Side-chain swaps in a nanobody against Vibrio cholerae thiol peroxidase

This site on the thiol peroxidase of Vibrio cholerae serotype O1 poses a mixed chemical problem: a binder must cover nonpolar side chains spread over helices, strands and loops while accommodating the acidic and polar groups between them. All structures and binding effects described here are computed predictions, not experimental findings.

Target: MTVTFQNNPVSISGSFPKVGDRLPSFTLCGADLNDLNNEDFKGKKIVMSIFPSIDTPVCSKSVKVLQNALMTRSDTVLLCVSADLPFAMSRFCTEHAVANVTNASFFREPAFTERFGVNLNEGALRGLAARAVIVADEFGVITHSELVNEITNEPDYDRILMSL

Starting nanobody: QVQLVESGGGMVQPGGSLRLSCAASGFTISDYEMSWVRRAPGKGPEWVSYINEDSSVIIYADSVKGRFTISRDNAKNTLYLQMNSLKPEDTALYYCARHDVKKKIPETYWGQGTQVTVSS

A model of the two together, with the target as the first chain:
């Protein structure tokens, strides 16, 4: 399976979950360095935004757009997932007025990218995650499943919001 | 009990000024990141301004830069938004928001809002 980076093919591995599936199990490092897992979000809708790094321009824009769109939805959590250390993700949020997101890192759980079918296998970005958005309802059932084909493109915000 | 109470809204002519206040109770305002958010008629929420715990980071939306100033008075436990050179497009319900970013899952607490109307 492939996606593109700047129109060049990049192999990805794992099986990307589909609408109707249950959200796969995860253990990620939260901002406080404690583990986050599926139970921490029980009863909430989740918008899981997965990306190569918080320090890229597309990621920066997409996090701000999603935070602003979701800021008044108390039943919904925006979960931002990347290989970045929690320190870098927290610094980004403070510097860019991003305060209503849950940052999570797979830096010590690299199996996350394979489990979610977003593992970049080769090239300069290997070990990072592809760009994806997965929305799960309050029962953990996926209602939106988007693997962005060109990593530098933004996700489909309208479809994400319609899935809530 | 955490409460945020906005005040200082009202009707003003274009070019005028207003100062919004957000009185906080049940917590110490200097321990939290704070924002002003507005909702214009028929539109979704729009972030306006942000201030971090020690006021070392202050950020404005492009639409209000140079006209609005966010500040806080820790002795009064109050957040302010000074709005100058007001335009009709600034008409909205303005909310104070407290960001609890240190919780395992961050949360935002909202006030009731104060109406600002800019019209001739």

Numbering is sequential along each chain rather than by an antibody scheme. Target residues are marked as such, and all others belong to the binder. Each variant is made from and compared with the baseline, the best design so far.

The first variant swaps His99 to Phe, Ile105 to Val and Thr108 to His in CDR3. His99 rests on target Ala99, Ile105 meets target Phe41 and Val77, and Thr108 hydrogen-bonds to target Asn100. This form is predicted to grip far less tightly. No reliable bound arrangement emerges, so the cause remains open.

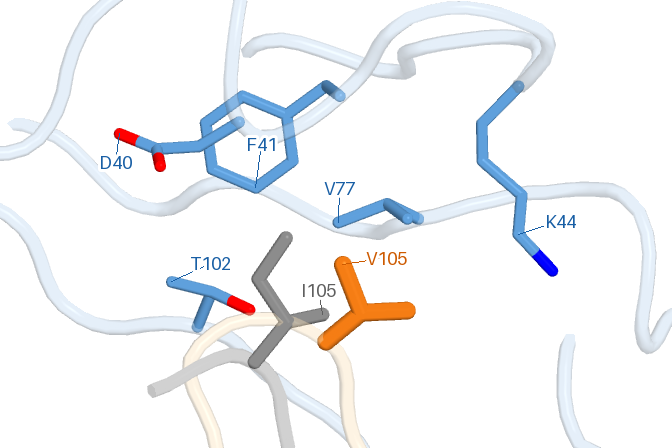
Ile105 to Val, with the old side chain gray, the new one orange, and target residues including Phe41 and Val77 blue. Each close-up shows one of several predicted models, with close polar atoms joined by dashes; the text goes by what most predictions agree on, which may be fewer bonds.

Ile59 to Leu alters a CDR2 contact with target Glu95, His96 and Ala97, while Pro106 to Asn alters a CDR3 contact with target Val101 and Thr102. The modelled interaction is weakened. Leucine keeps the same partners, asparagine hydrogen-bonds to both of proline's, and Glu107 gains a salt bridge to target Lys44. These polar gains may not repay the loss of proline's rigidity, though either swap could be responsible.

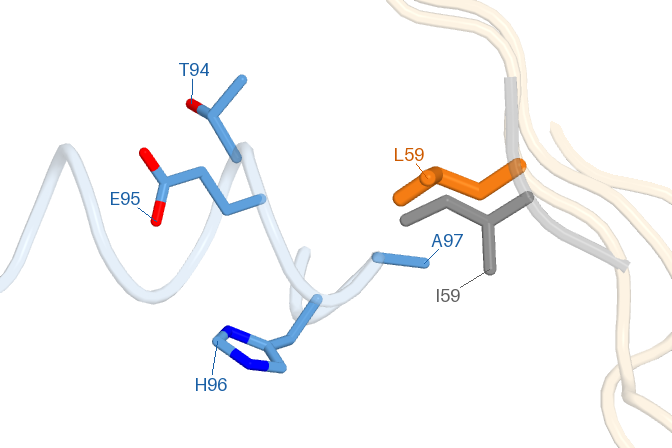
Ile59 to Leu beside target Glu95, His96 and Ala97.

Val57 to His enlarges a CDR2 side chain lying against target Thr94. With it in place, the binder is expected to bind about as well. Histidine hydrogen-bonds to the backbone of target Thr94 and reaches target Glu95, gains perhaps offset by the cost of shedding water. Valine stays.

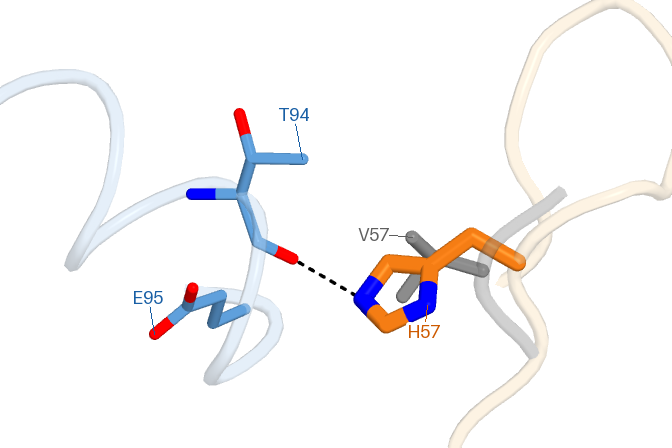
Val57 to His beside target Thr94 and Glu95.

In CDR3, Val101 to Thr changes a residue touching target Ala99, and Lys102 to Gly changes one with no lasting contact. The pair is slightly unfavorable for predicted binding. Threonine keeps the contact, but Thr108 loses its hydrogen bond to target Asn100, possibly because the loop settles differently.

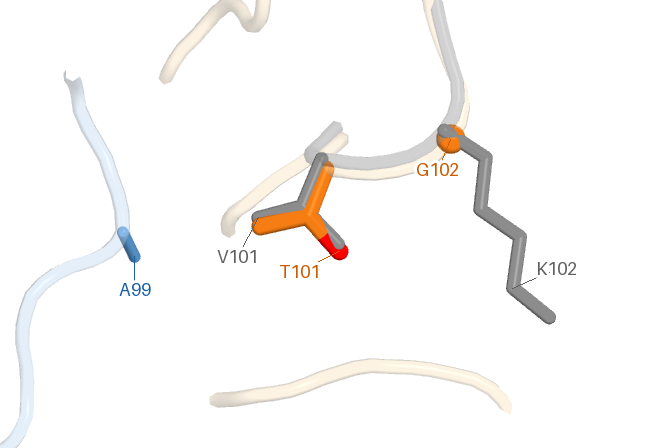
Val101 to Thr and Lys102 to Gly, with target Ala99.

Lys104 to Ser, Pro106 to Tyr and Glu107 to Leu come together. Lys104 forms a salt bridge with target Asp40, touches target Leu36 and hydrogen-bonds to the backbone of target Asp35. Pro106 lies on target Val101 and Thr102, and Glu107 grazes target Asn100. These swaps are expected to make binding far weaker. The binder shifts, with Ser104 moving to target Gly30 and Ala31, and Leu107 to target Lys44 and Val77, suggesting that the altered loop no longer fits its original seat.

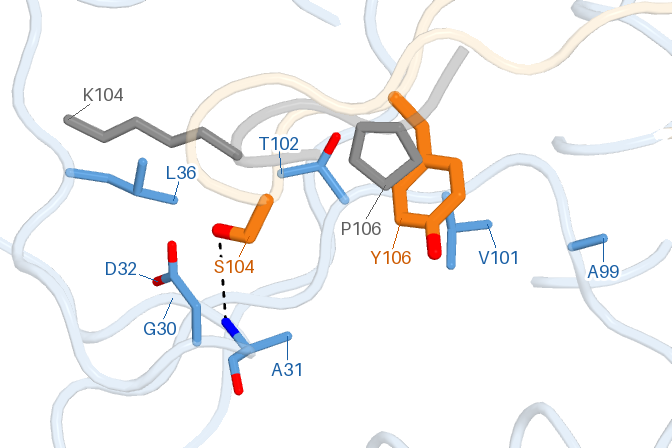
Lys104 to Ser and Pro106 to Tyr near target Gly30, Ala31, Val101 and Thr102.

Glu33 to Pro replaces a CDR1 residue skimming target Thr94 and Ala99, and Val101 to Gly removes a side chain resting on the latter. The variant is modelled as roughly equivalent to the baseline and is not kept. Neither new residue holds a contact, so the valine may be dispensable, or the swaps may offset each other.

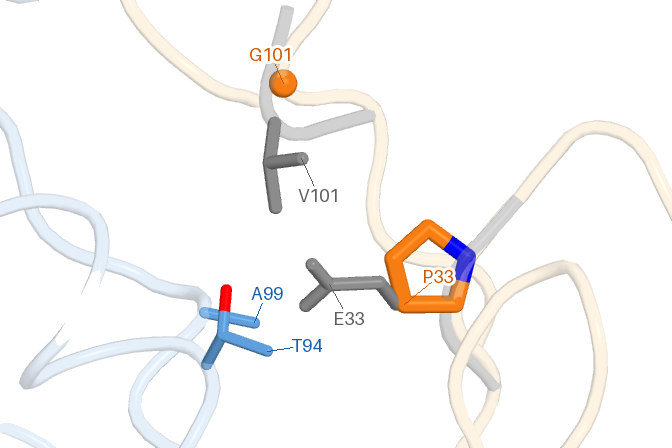
Glu33 to Pro and Val101 to Gly, with target Thr94 and Ala99.

Asp31 to Lys, Asn52 to Thr and Ser55 to Gly lie in CDR1 and CDR2. Of the old residues, only Asn52 reaches the target, brushing its Thr94. This form is predicted to grip slightly more tightly and becomes the baseline. The swapped residues gain no partners, but Tyr50 now leans on target Thr94, suggesting an indirect effect.

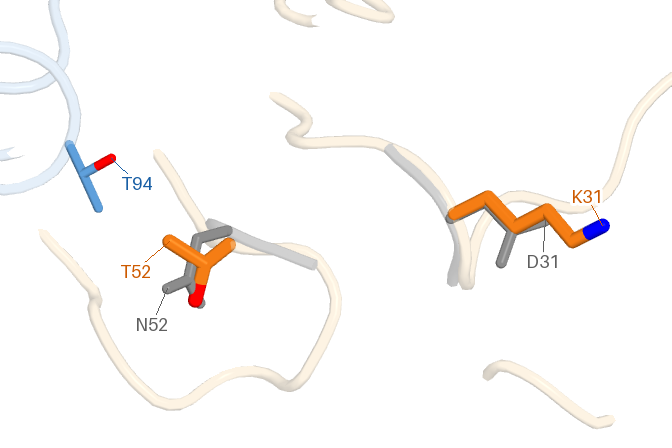
Asn52 to Thr and Asp31 to Lys, with target Thr94.

Glu33 to Gln removes a charge at the edge of target Thr94 and Ala99, and Ile58 to Lys adds one at a CDR2 position without stable contact. The computed interaction is strengthened, and both swaps are carried forward. Their own contacts are unchanged, but Tyr50 gains a hydrogen bond to the backbone of target Thr94. A more positive binder may also suit the region around target Glu95, although neither swap can be credited alone.

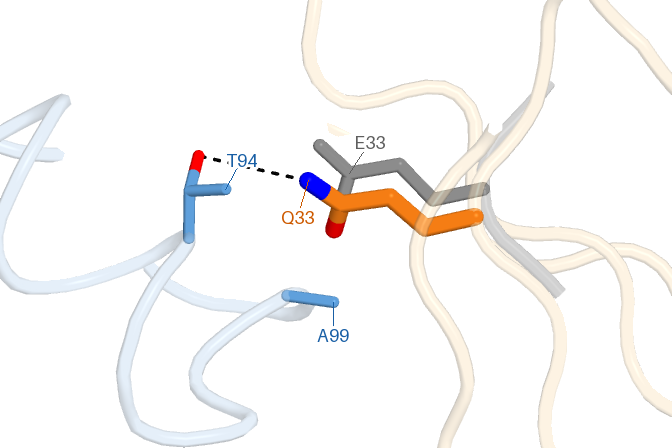
Glu33 to Gln near target Thr94 and Ala99.

Gln33 to Ile puts a branched hydrocarbon where the amide lightly meets target Thr94 and Ala99. With it in place, the binder is expected to bind worse. Isoleucine makes no persistent contact, so glutamine's reach and polarity probably suit this rim better.

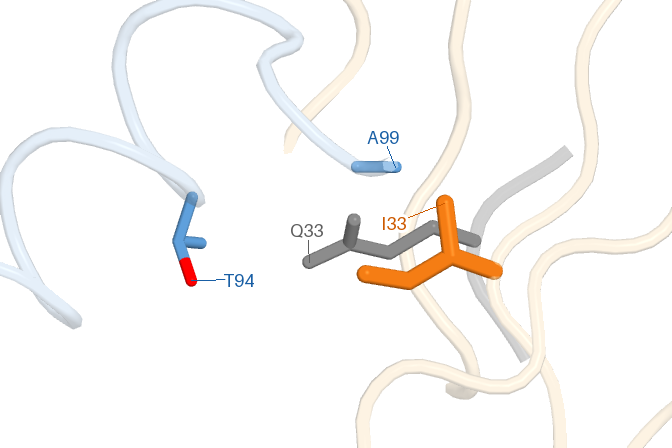
Gln33 to Ile near target Thr94 and Ala99.

Glu107 to Ala trims a CDR3 acid that has no regular partner on the target. The swap is about neutral for predicted binding and is not adopted. Alanine only grazes target Asn100, consistent with a peripheral position.

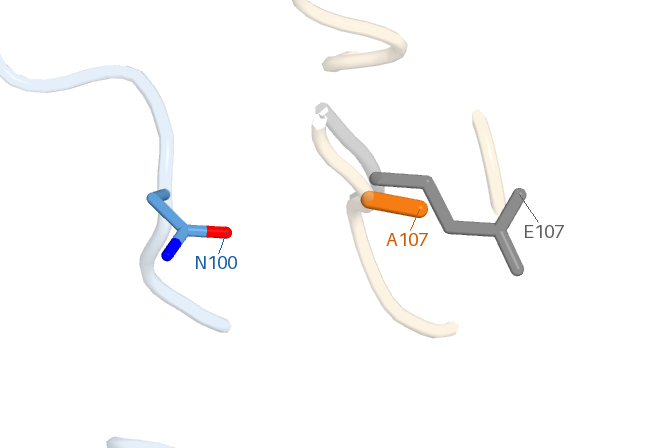
Glu107 to Ala near target Asn100.

Gly55 to Ser restores the starting residue at a CDR2 position with no sustained target contact. Adding it is expected to make binding slightly tighter, and it joins the baseline. Serine gains no contact that would explain this, though it may steady the loop.

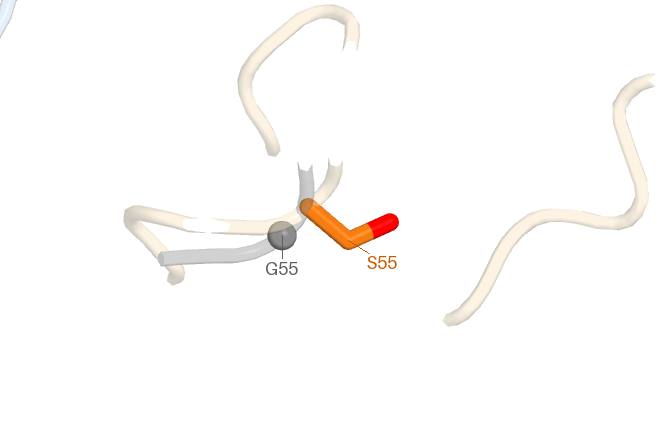
Gly55 to Ser, with no target residue near enough to draw.

Gln33 to Pro and Val101 to Thr change two neighbors of target Ala99, the first of which also brushes target Thr94. The variant is modelled as a poorer binder. Threonine keeps its contact and proline has none, while the Tyr50 hydrogen bond and a contact between Ile105 and target Asp40 disappear. Glutamine may help position Tyr50, but the two swaps cannot be separated here.

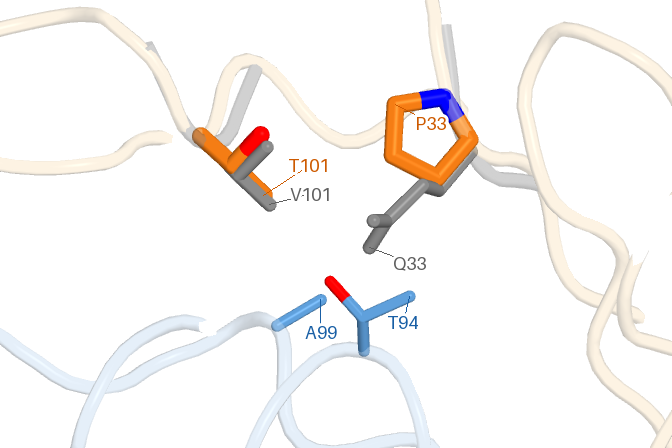
Val101 to Thr and Gln33 to Pro, with target Thr94 and Ala99.

Val57 to Thr exchanges a methyl for a hydroxyl on a residue that now only skims target Thr94. This form is predicted to grip less tightly. The light contact persists, but Tyr50 loses its backbone hydrogen bond, suggesting that a small polar side chain here disturbs the local geometry.

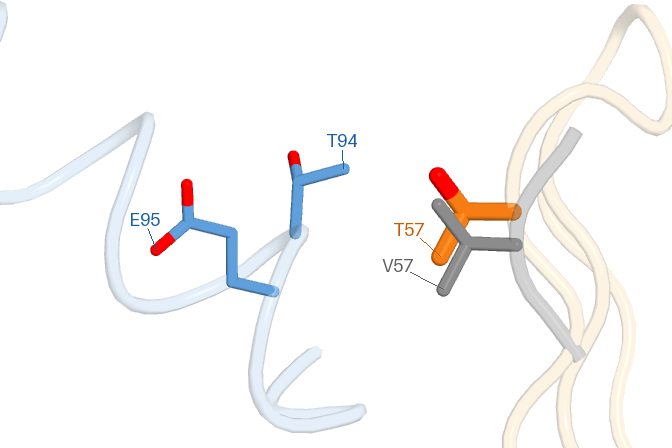
Val57 to Thr beside target Thr94 and Glu95.

Gln33 to Thr and Val57 to Ser alter two light contacts with target Thr94, while His99 to Ile replaces the ring on target Ala99. The modelled interaction is greatly weakened. Ile99 still meets that alanine, but Val101 leaves it, Ile59 leaves target His96 and Tyr50 loses its hydrogen bond. The combined swaps appear to rearrange this whole patch.

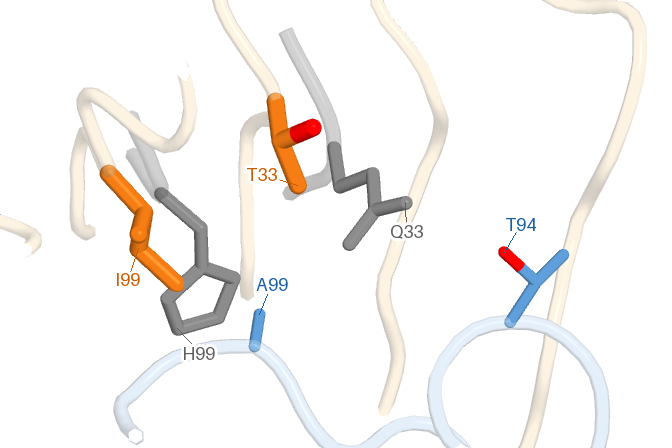
His99 to Ile and Gln33 to Thr, with target Thr94 and Ala99.

Lys104 to Ile removes the charge paired with target Asp40, and Ile105 to Tyr enlarges the residue nestled against target Asp40, Phe41 and Val77. With both in place, the binder is expected to bind far worse. The complex cannot be placed with confidence, so crowding by tyrosine is only a conjecture.

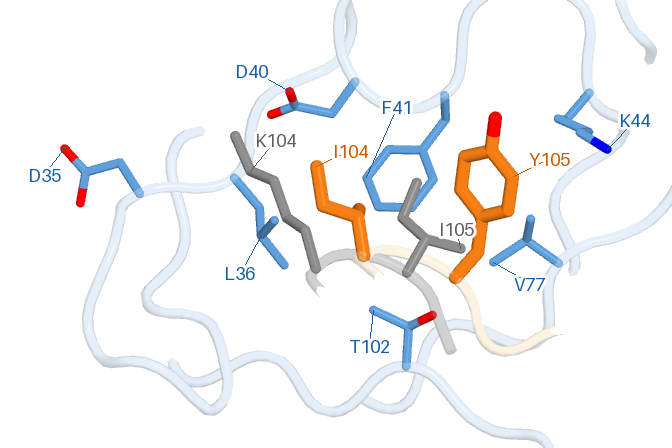
Lys104 to Ile and Ile105 to Tyr near target Leu36, Asp40, Phe41 and Val77.

Gln33 to Val, Val101 to Leu and Glu107 to Tyr add nonpolar surface. Val101 rests on target Ala99, while the other two make glancing contacts around target Thr94, Ala99 and Asn100. The set is strongly unfavorable for predicted binding. CDR3 gains contacts, but framework Val37 and Pro45 part from target Met71 and Thr72 respectively, and the Tyr50 hydrogen bond is lost. The loop's gains may come at the framework's expense.

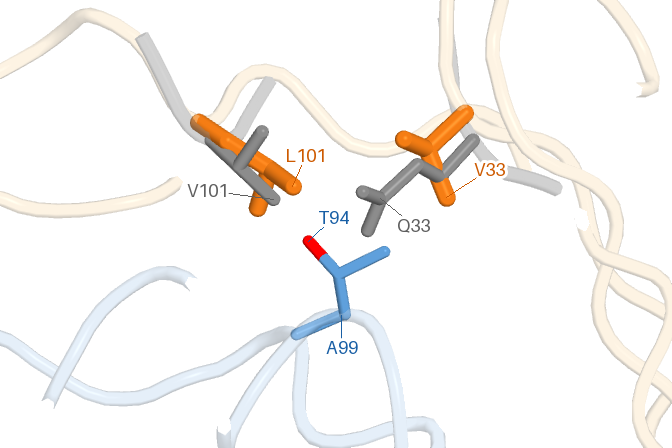
Val101 to Leu and Gln33 to Val, with target Thr94 and Ala99.

Lys104 to Thr shortens the residue that touches target Leu36 and forms the salt bridge with target Asp40. The swap is expected to make little difference to binding, and lysine stays. Threonine keeps the leucine contact and hydrogen-bonds to target Asp32, while Ile105 trades target Val77 for target Leu36. The new bonds plausibly compensate for the salt bridge.

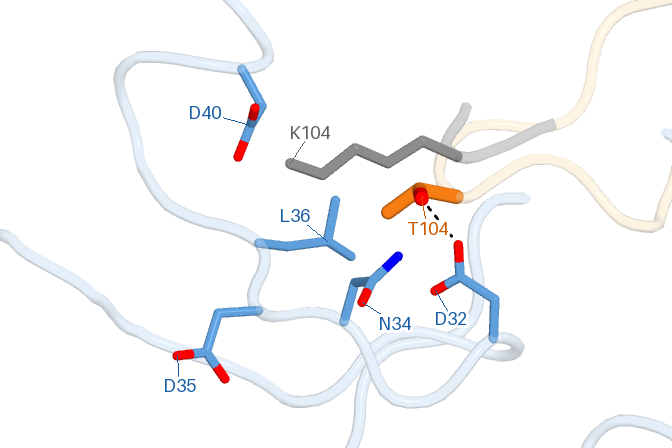
Lys104 to Thr near target Asp32, Leu36 and Asp40.

The best design carries Asp31 to Lys, Glu33 to Gln, Asn52 to Thr and Ile58 to Lys. It has a confidently modelled interface and is predicted to bind far better than the start.

Final nanobody: QVQLVESGGGMVQPGGSLRLSCAASGFTISKYQMSWVRRAPGKGPEWVSYITEDSSVKIYADSVKGRFTISRDNAKNTLYLQMNSLKPEDTALYYCARHDVKKKIPETYWGQGTQVTVSS

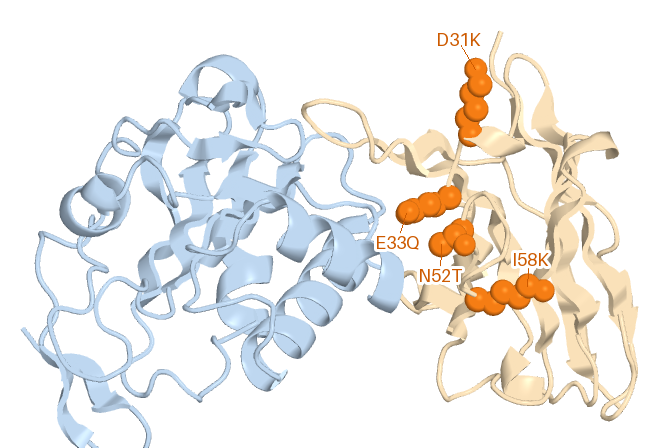
The final complex, with the target pale blue, the binder pale orange and side chains that differ from the start as orange spheres.

The predictions favor keeping the central contacts and tuning their rim. Framework Val37, Pro45 and Trp110 cover target Met71, while Trp47, Tyr50 and Ile59 surround target Ala97 with aromatic and aliphatic surface. Tyr50 also hydrogen-bonds to the backbone of target Thr94, and every variant losing that bond fares worse. Nearby, the predictions prefer glutamine to isoleucine at position 33, valine to threonine at 57 and, slightly, serine to glycine at 55.

In CDR3, the favored arrangement sets His99 on target Ala99, aliphatic Ile105 on target Phe41 and Val77, Pro106 on target Val101 and Thr102, and hydrogen-bonding Thr108 at target Asn100. Position 104 accepts lysine or threonine, each engaging a target aspartate. The predictions argue against replacing several of these CDR3 residues at once, and against assuming that an added hydrogen bond is enough to improve a design.